The target is a GntR family transcriptional regulator from Actinomycetes.

Target sequence: MSSPDVVVRLDPGAPEPPYEQVREAVRAQVDDGTLRPGTRLPPVRRLAETLGLAPGTVARAYKELEALGLIETRGRAGSVVTGGGVERAAREAATTYVGQARGLGLADDEVLELVRRTLRG

Starting minibinder: SPPVDEAELRAIIAEFLRMLRRALRRYLFGTDEEDEEELDEEEAEAAREDGIDQMRWAFLWFRHKVRALLQ

Modelled complex:
């Protein structure tokens, strides 16, 4: 089973700690489509060895990516990319819509029905 | 040789000390922020590892910045 090559280049001239640099590198590659949904990331230990970092440092980066909704852990399958910029943008739009509709006093079933009606238009 | 910019050197030292303080908090307490989390032993060990890497990174960054200043 092969894993795609995740590109991380640590910059000693940047003040961000290494876990943050790893997190940002992965996030950017998910957002620009280089790492597609369903892509498995390298195991934490393997990426840590490649970068000369402790496993706990890379584990923190993966945990933070999971908290952002960009990857998920699937047991023995490891960490898998869940979505990119389109999926994130769609989730943000839906969250905004639901918040605004609730602010106008719509019940949940009314929120759903308005979406359904709009899709038919 | 030209004199070193004392203000820039002070700024580099100040940032270095901030980076070290953050790394030490992570190493000693499991958090480099104000968040309070209860950590099991595996999580605590991972936090100590992260803290050590942050300390190493602080020294690499400091060396890089001082070398750049001296050019």
């Amino acid at each position: 089973m092969s894993s795609p090559d995740v590109v991380v280049r640590l910059d000693p001239g940047a003040p961000e700690p290494p876990y943050e640099q790893v997190r940002e590198a992965v996030r950017a590659q998910v957002d620009d489509g280089t790492l597609r949904p369903g892509t498995r990331l390298p195991p934490v230990r393997r990426l840590a060895e490649t970068l000369g970092l402790a496993p706990g440092t890379v584990a923190r980066a993966y945990k933070e990516l999971e908290a952002l909704g960009l990857i998920e852990t699937r047991g023995r399958a490891g960490s898998v990319v869940t979505g990119g910029g389109v999926e994130r943008a769609a989730r943000e739009a839906a969250t905004t819509y639901v918040g605004q509709a609730r602010g106008l006093g719509l019940a949940d079933d009314e929120v759903l029905e308005l979406v359904r009606r709009t899709l038919r238009g | 040789s030209p004199p070193v910019d004392e203000a820039e050197l002070r700024a580099i030292i100040a940032e270095f000390l901030r980076m070290l303080r953050r790394a030490l908090r992570r190493y000693l307490f499991g958090t480099d922020e104000e968040d309070e989390e209860e950590l099991d032993e595996e999580e605590a060990e991972a936090a100590r590892e992260d803290g050590i890497d942050q300390m190493r990174w602080a020294f690499l960054w400091f060396r890089h910045k001082v070398r750049a200043l001296l050019q």

All structures and effects on binding here were computed rather than measured, so they are at best reasonable guesses.

## Step 1: D50Y+D53L+W57Q

All three replacements fell on the binder's second helix. D50 had formed a salt bridge with target R60, D53 had hydrogen-bonded to target T57 and the A54 backbone, and W57 had lain against target L10, D11, P12 and P18. The variant's predicted affinity was far lower than the starting design's, and it had no reliable placement. Polar and nonpolar anchors went together, so I could not apportion the blame.

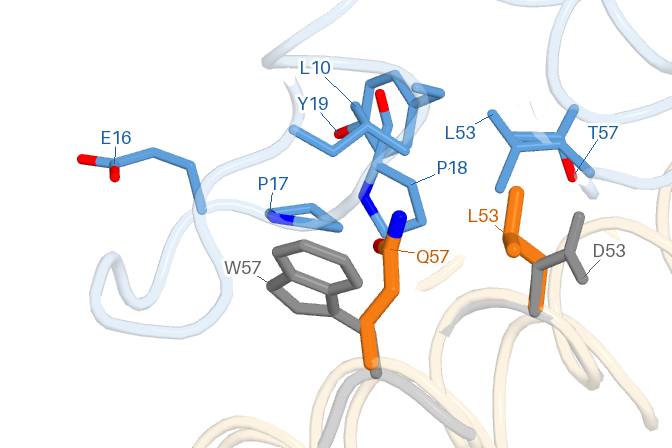
W57Q and D53L on the earlier pose near target L10, P18 and T57, with old side chains gray, new ones orange and target residues blue. Dashes in these pictures mark polar contacts in a single prediction; the text counts only contacts that most of the models share.

## Step 2: E49R

Binder E49, on helix 2, had rested against target A54 and G56, hydrogen-bonding to the G56 backbone. With E49R, the modelled hold loosened sharply, leaving no credible bound arrangement. A carboxylate can accept a hydrogen bond from a backbone amide, and arginine presumably could not stand in.

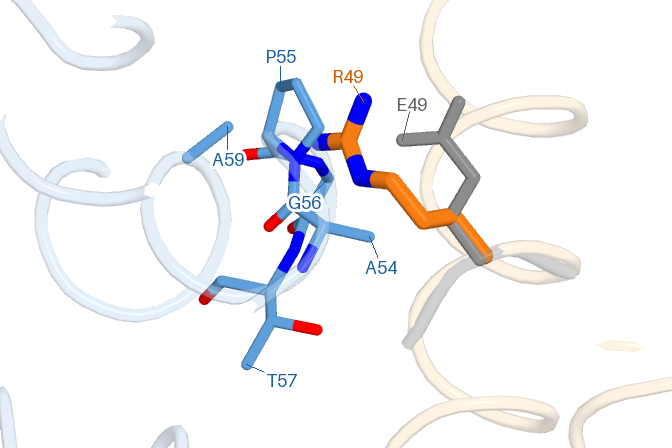
E49R laid onto the earlier pose beside target A54, P55 and G56.

## Step 3: D50M+W57Q+W61Y

Binder D50 had paired with target R60, W57 had covered target P12 and P18, and W61, a turn further along, had lain over target G13 to P15. Together, the replacements were predicted to loosen binding greatly. The complex was too uncertain to read, though removing both a salt bridge and the ring at 57 seemed a plausible cause.

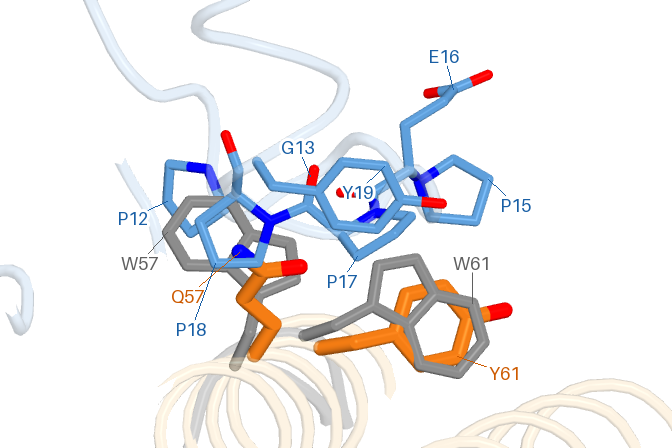
W57Q and W61Y on the earlier pose, with target P12, G13, P15 and P18.

## Step 4: E37Y+E49F+D50H+W57H

Binder E37, in a loop, had made no lasting contact, whereas E49, D50 and W57 had engaged target G56, R60 and P18, respectively. The combination left expected affinity far lower. No dependable pose emerged, and with three interface residues changed I could single none out.

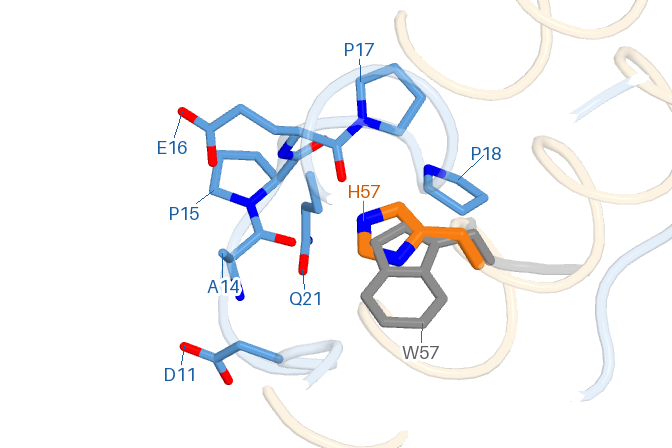
W57H superimposed on the earlier pose near target D11, A14 and P18.

## Step 5: W57S

Besides its packing, binder W57 had hydrogen-bonded to the target backbone at A14 and E16. W57S greatly weakened predicted binding, and the binder found no convincing position. Serine was probably far too small to cover the surface formed by target L10, P12 and P18.

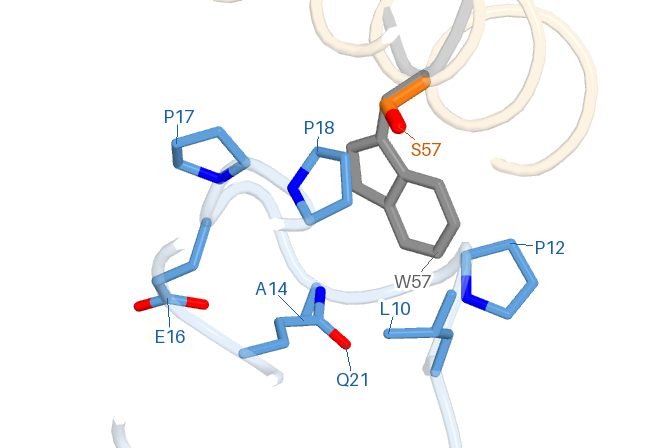
W57S on the earlier pose among target L10, P12 and P18.

## Step 6: L60K

Binder L60, on helix 2, had only grazed target P12. The L60K variant's computed affinity was far below the starting design's, with no trustworthy pose. So light a contact hardly explained this, although a charge may have been unwelcome beside the nonpolar patch.

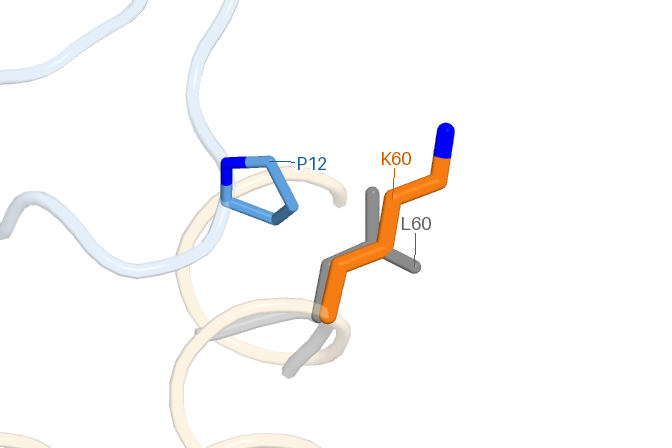
L60K laid onto the earlier pose next to target P12.

## Step 7: W61Y

Binder W61 had covered target G13, A14 and P15 and hydrogen-bonded to the G13 backbone. With W61Y alone, the predicted hold tightened, and this became the best design so far. Tyrosine kept all three packing partners without that hydrogen bond, so perhaps its smaller ring fitted the target loop more comfortably. The loss in step 3 therefore probably came from the other replacements.

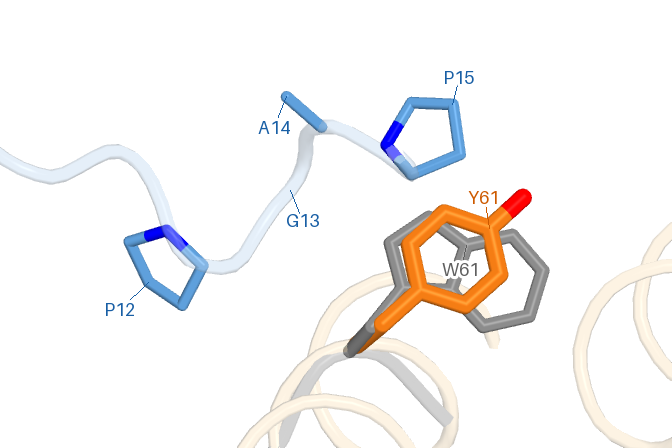
W61Y against target P12, G13, A14 and P15.

## Step 8: P3G

P3, near the binder's N terminus, had no persistent contact with the target. Built into the best design so far, P3G left modelled binding about the same and was not kept. Glycine made no steady contact either, as suited a position outside the interface.

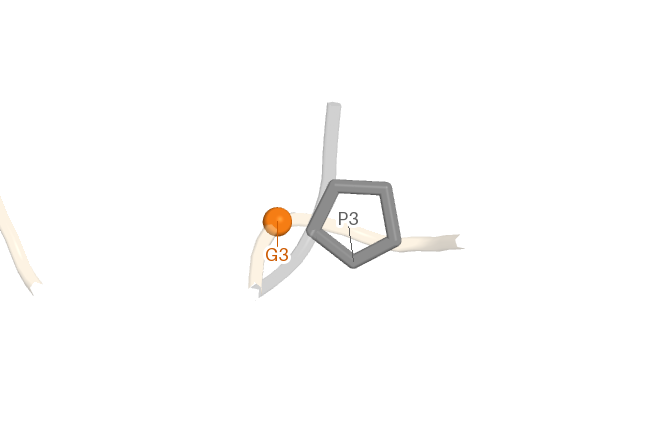
P3G, with no target residue near enough to draw.

## Step 9: D53V+W57H+H64L

Along binder helix 2, D53 had hydrogen-bonded to target A54 and T57, W57 had sat against target L10 and P18, and H64 had touched target P12 and G13. These replacements left predicted affinity much lower and the placement unresolved. Valine could not make aspartate's hydrogen bonds, and histidine offered a smaller, more polar ring than tryptophan; either might have mattered.

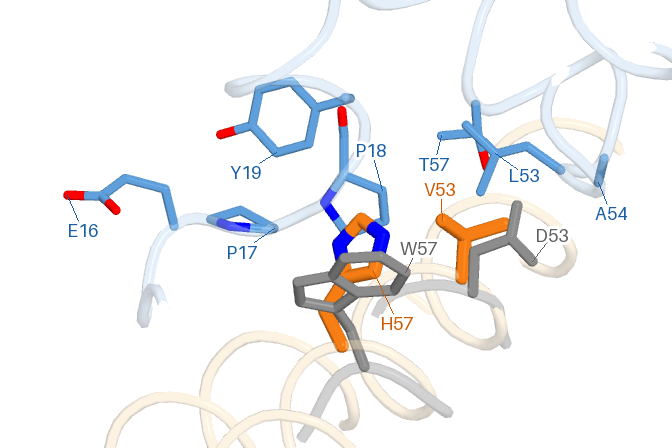
W57H and D53V on the earlier pose, with target P18, A54 and T57.

## Step 10: M19Y+R22M+E49S+Y61E

On binder helix 1, M19 had touched target P15 and R22 had hydrogen-bonded to target Y19. On helix 2, E49 had bonded to target G56 and Y61 had covered target G13 to P15. The set severely weakened computed binding. There was no reliable complex to inspect, and the damage could have arisen on either helix.

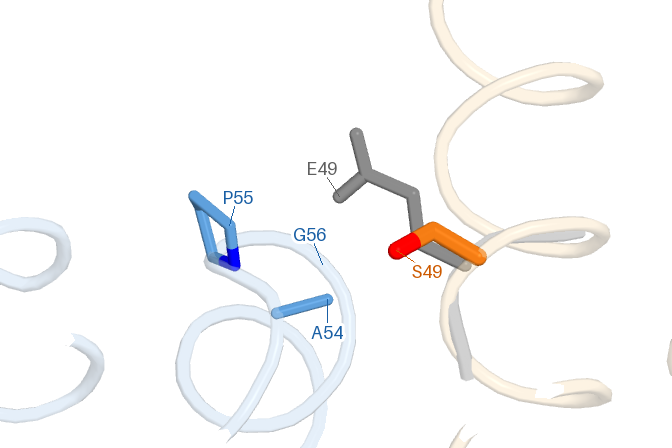
E49S overlaid on the earlier pose by target A54, P55 and G56.

## Step 11: R26Q+W57R+Y61I

Binder R26, on helix 1, had lain against target R60 despite their like charges, while W57 and Y61 had lined the target's proline-rich loop. This variant's expected affinity was far below that of the best design so far, and its pose was uncertain. Any relief of repulsion was probably outweighed by losing both rings.

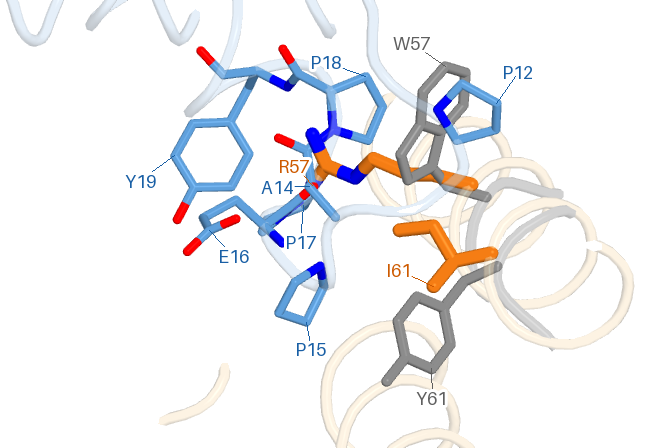
W57R and Y61I on the earlier pose near target P12, P15 and P18.

## Step 12: D50W

Binder D50 had leaned on target T57 while pairing with target R60. With D50W, the modelled hold loosened drastically, and no clear binding mode remained. I suspected both the lost charge pair and the bulk of an indole in a polar site.

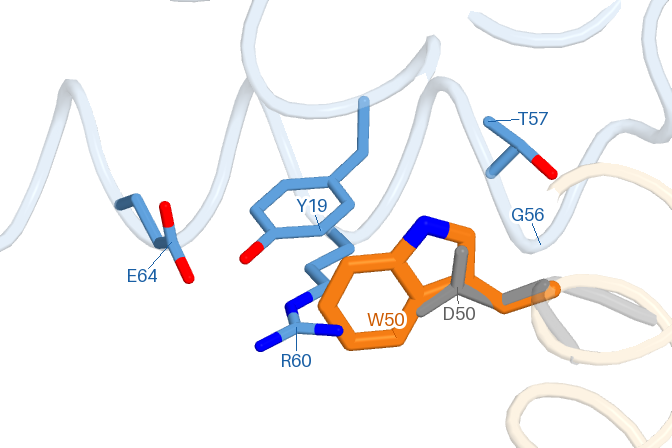
D50W laid onto the earlier pose among target Y19, T57 and R60.

## Step 13: A46W

Binder A46, on helix 2, had just brushed target G56. Introducing A46W loosened predicted binding, though less severely than the preceding replacement. Tryptophan lay against target G56 and A59, so contacts alone did not explain the loss; its bulk may have sat awkwardly on the target helix.

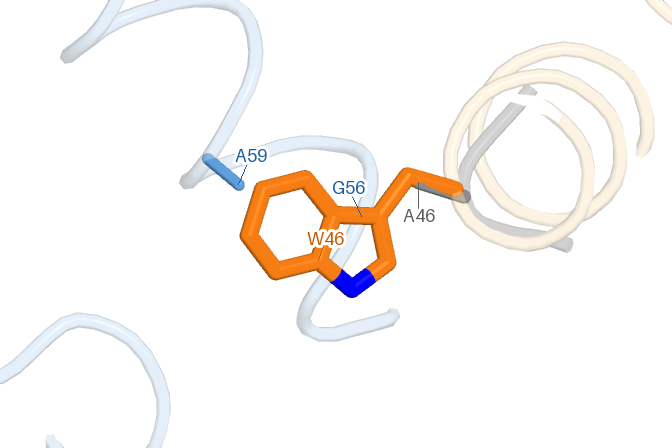
A46W beside target G56 and A59.

## Step 14: W57N

In the best design so far, W57 still rested on target L10, D11, P12 and P18. W57N left computed affinity far lower, without a believable pose. Like serine, asparagine probably supplied too little nonpolar surface for this patch.

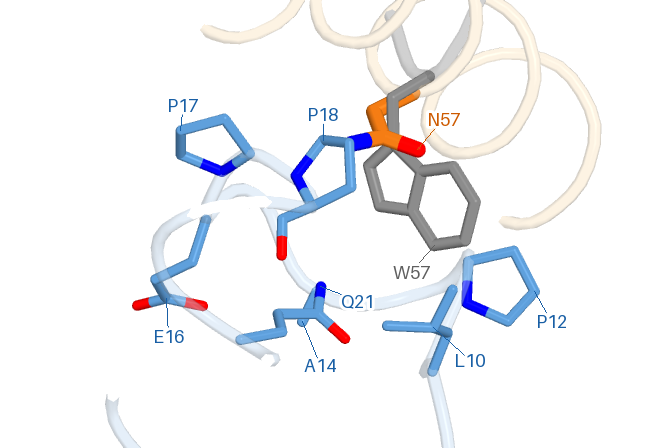
W57N on the earlier pose, with target L10, P12 and P18.

## Step 15: I12T+I52T+Y61W+H64K

Binder I12 and I52, one on each helix, had no steady target partners, while Y61 and H64 together had spanned target P12 to P15. The four replacements greatly weakened predicted binding and left the placement in doubt. Tryptophan at 61 had been compatible with the starting pose, so the others probably contributed, perhaps through the charge at 64 or threonine's poor helix propensity.

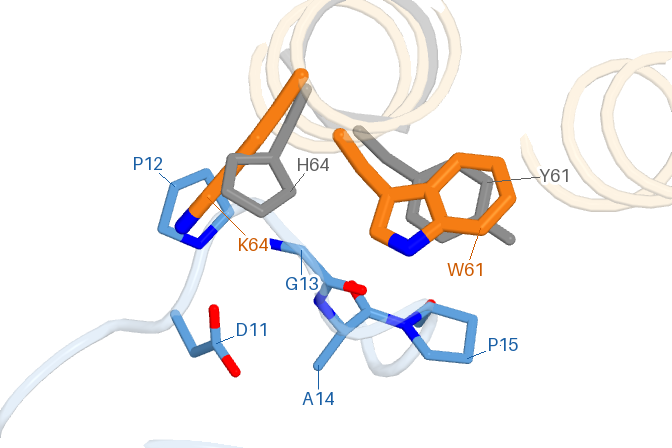
Y61W and H64K on the earlier pose along target D11 to P15.

## Step 16: P3G+A46D+I52E+F62L

Of these binder residues, only A46 had a target partner, lightly touching G56; P3 and helix 2's I52 and F62 had no lasting contact. The variant's predicted affinity was higher, and all four replacements joined W61Y in the best design so far. D46 settled against target G56, while the others stayed out of steady contact. That made aspartate a tempting explanation, especially as P3G alone had been neutral, but indirect effects from 52 or 62 remained possible.

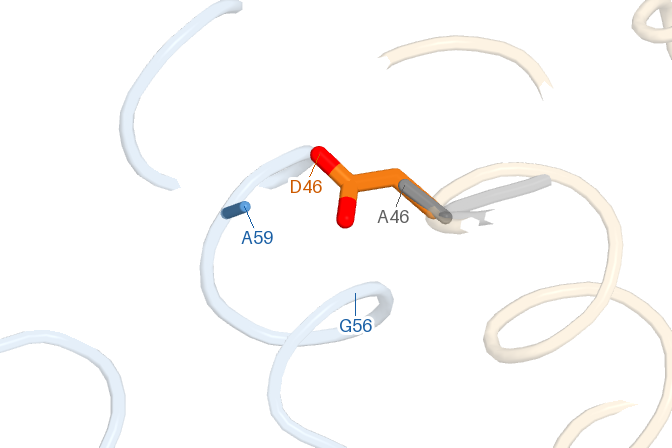
A46D next to target G56 and A59.

## Step 17: E6L+W57Y+H64V

Binder E6, on helix 1, had no regular partner; W57 now lay on target L10, P12 and P18, and H64 on target G13. With these replacements, the modelled hold tightened, and all three were carried forward. Y57 retained tryptophan's packing partners, V64 reached target P12 as well as G13, and L6 made no steady contact. Tyrosine apparently supplied the broad aromatic face that earlier replacements at 57 had lacked, though its own share of the gain was not isolated.

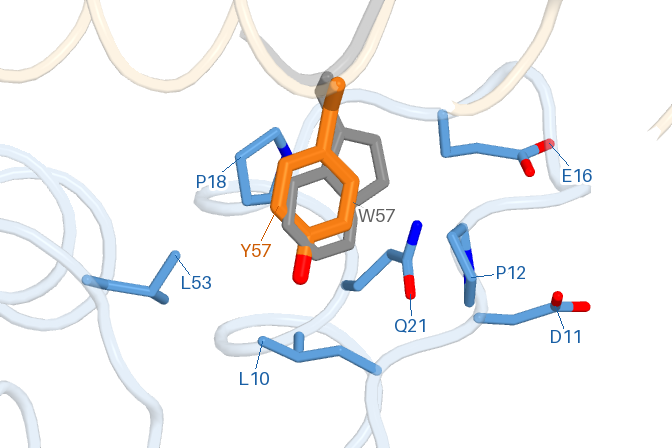
W57Y among target L10, P12 and P18.

## Step 18: E49S+D50E+Q54E

On binder helix 2, E49 had hydrogen-bonded to target G56, D50 had paired with target R60, and Q54 had touched target P17 and Y19. Added to the best design so far, the trio greatly loosened predicted binding and was dropped. E50 and E54 both formed salt bridges with target R60, but S49 lacked the hydrogen bond and only skimmed target A54 and T57. Binder R22 also lost target P17 and Y19. The extra charge pairing seemingly could not repay those losses.

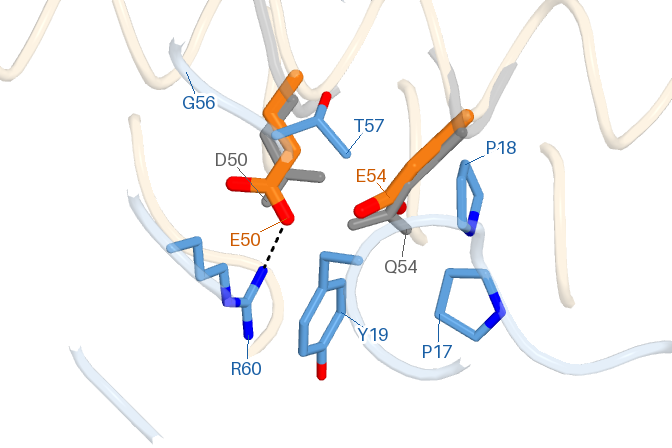
D50E and Q54E with target P17, Y19, T57 and R60.

## What the predictions favored

The best design overall came from step 17, carried P3G+E6L+A46D+I52E+W57Y+W61Y+F62L+H64V, and was predicted to bind far better than the start, with a well-defined interface.

Final sequence: SPGVDLAELRAIIAEFLRMLRRALRRYLFGTDEEDEEELDEEEAEDAREDGEDQMRYAFLYLRVKVRALLQ

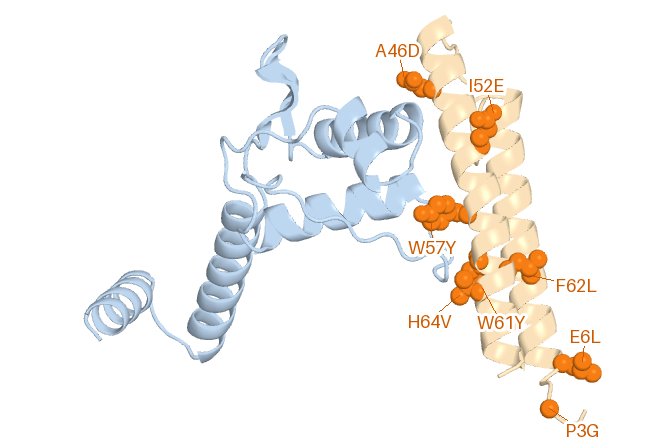
The whole final complex, with the target pale blue, the binder pale orange and side chains that differ from the start as orange spheres.

The predictions favored a binder whose second helix served two different surfaces. Against the target loop from L10 to P18, they favored a large aromatic at binder position 57, either tryptophan or tyrosine, and tyrosine over tryptophan at 61. Nonpolar L60 and V64 completed that patch around target P12.

Against target A54 to R60, they favored precisely placed acids: binder E49 for the target G56 backbone, D50 for target R60, and probably D53 for target A54 and T57, though D53 was never changed alone. Binder D46 fitted at the edge. Binder M19, R22 and Q54 added contacts with target P15, P17 and Y19, and loop residue D32 also paired with target R60, but none of these was tested singly.

The changes to avoid, by these predictions, were small polar residues at binder position 57, arginine at 49, lysine at 60, and tryptophan at 46 or 50. More contact or another salt bridge did not by itself improve predicted binding.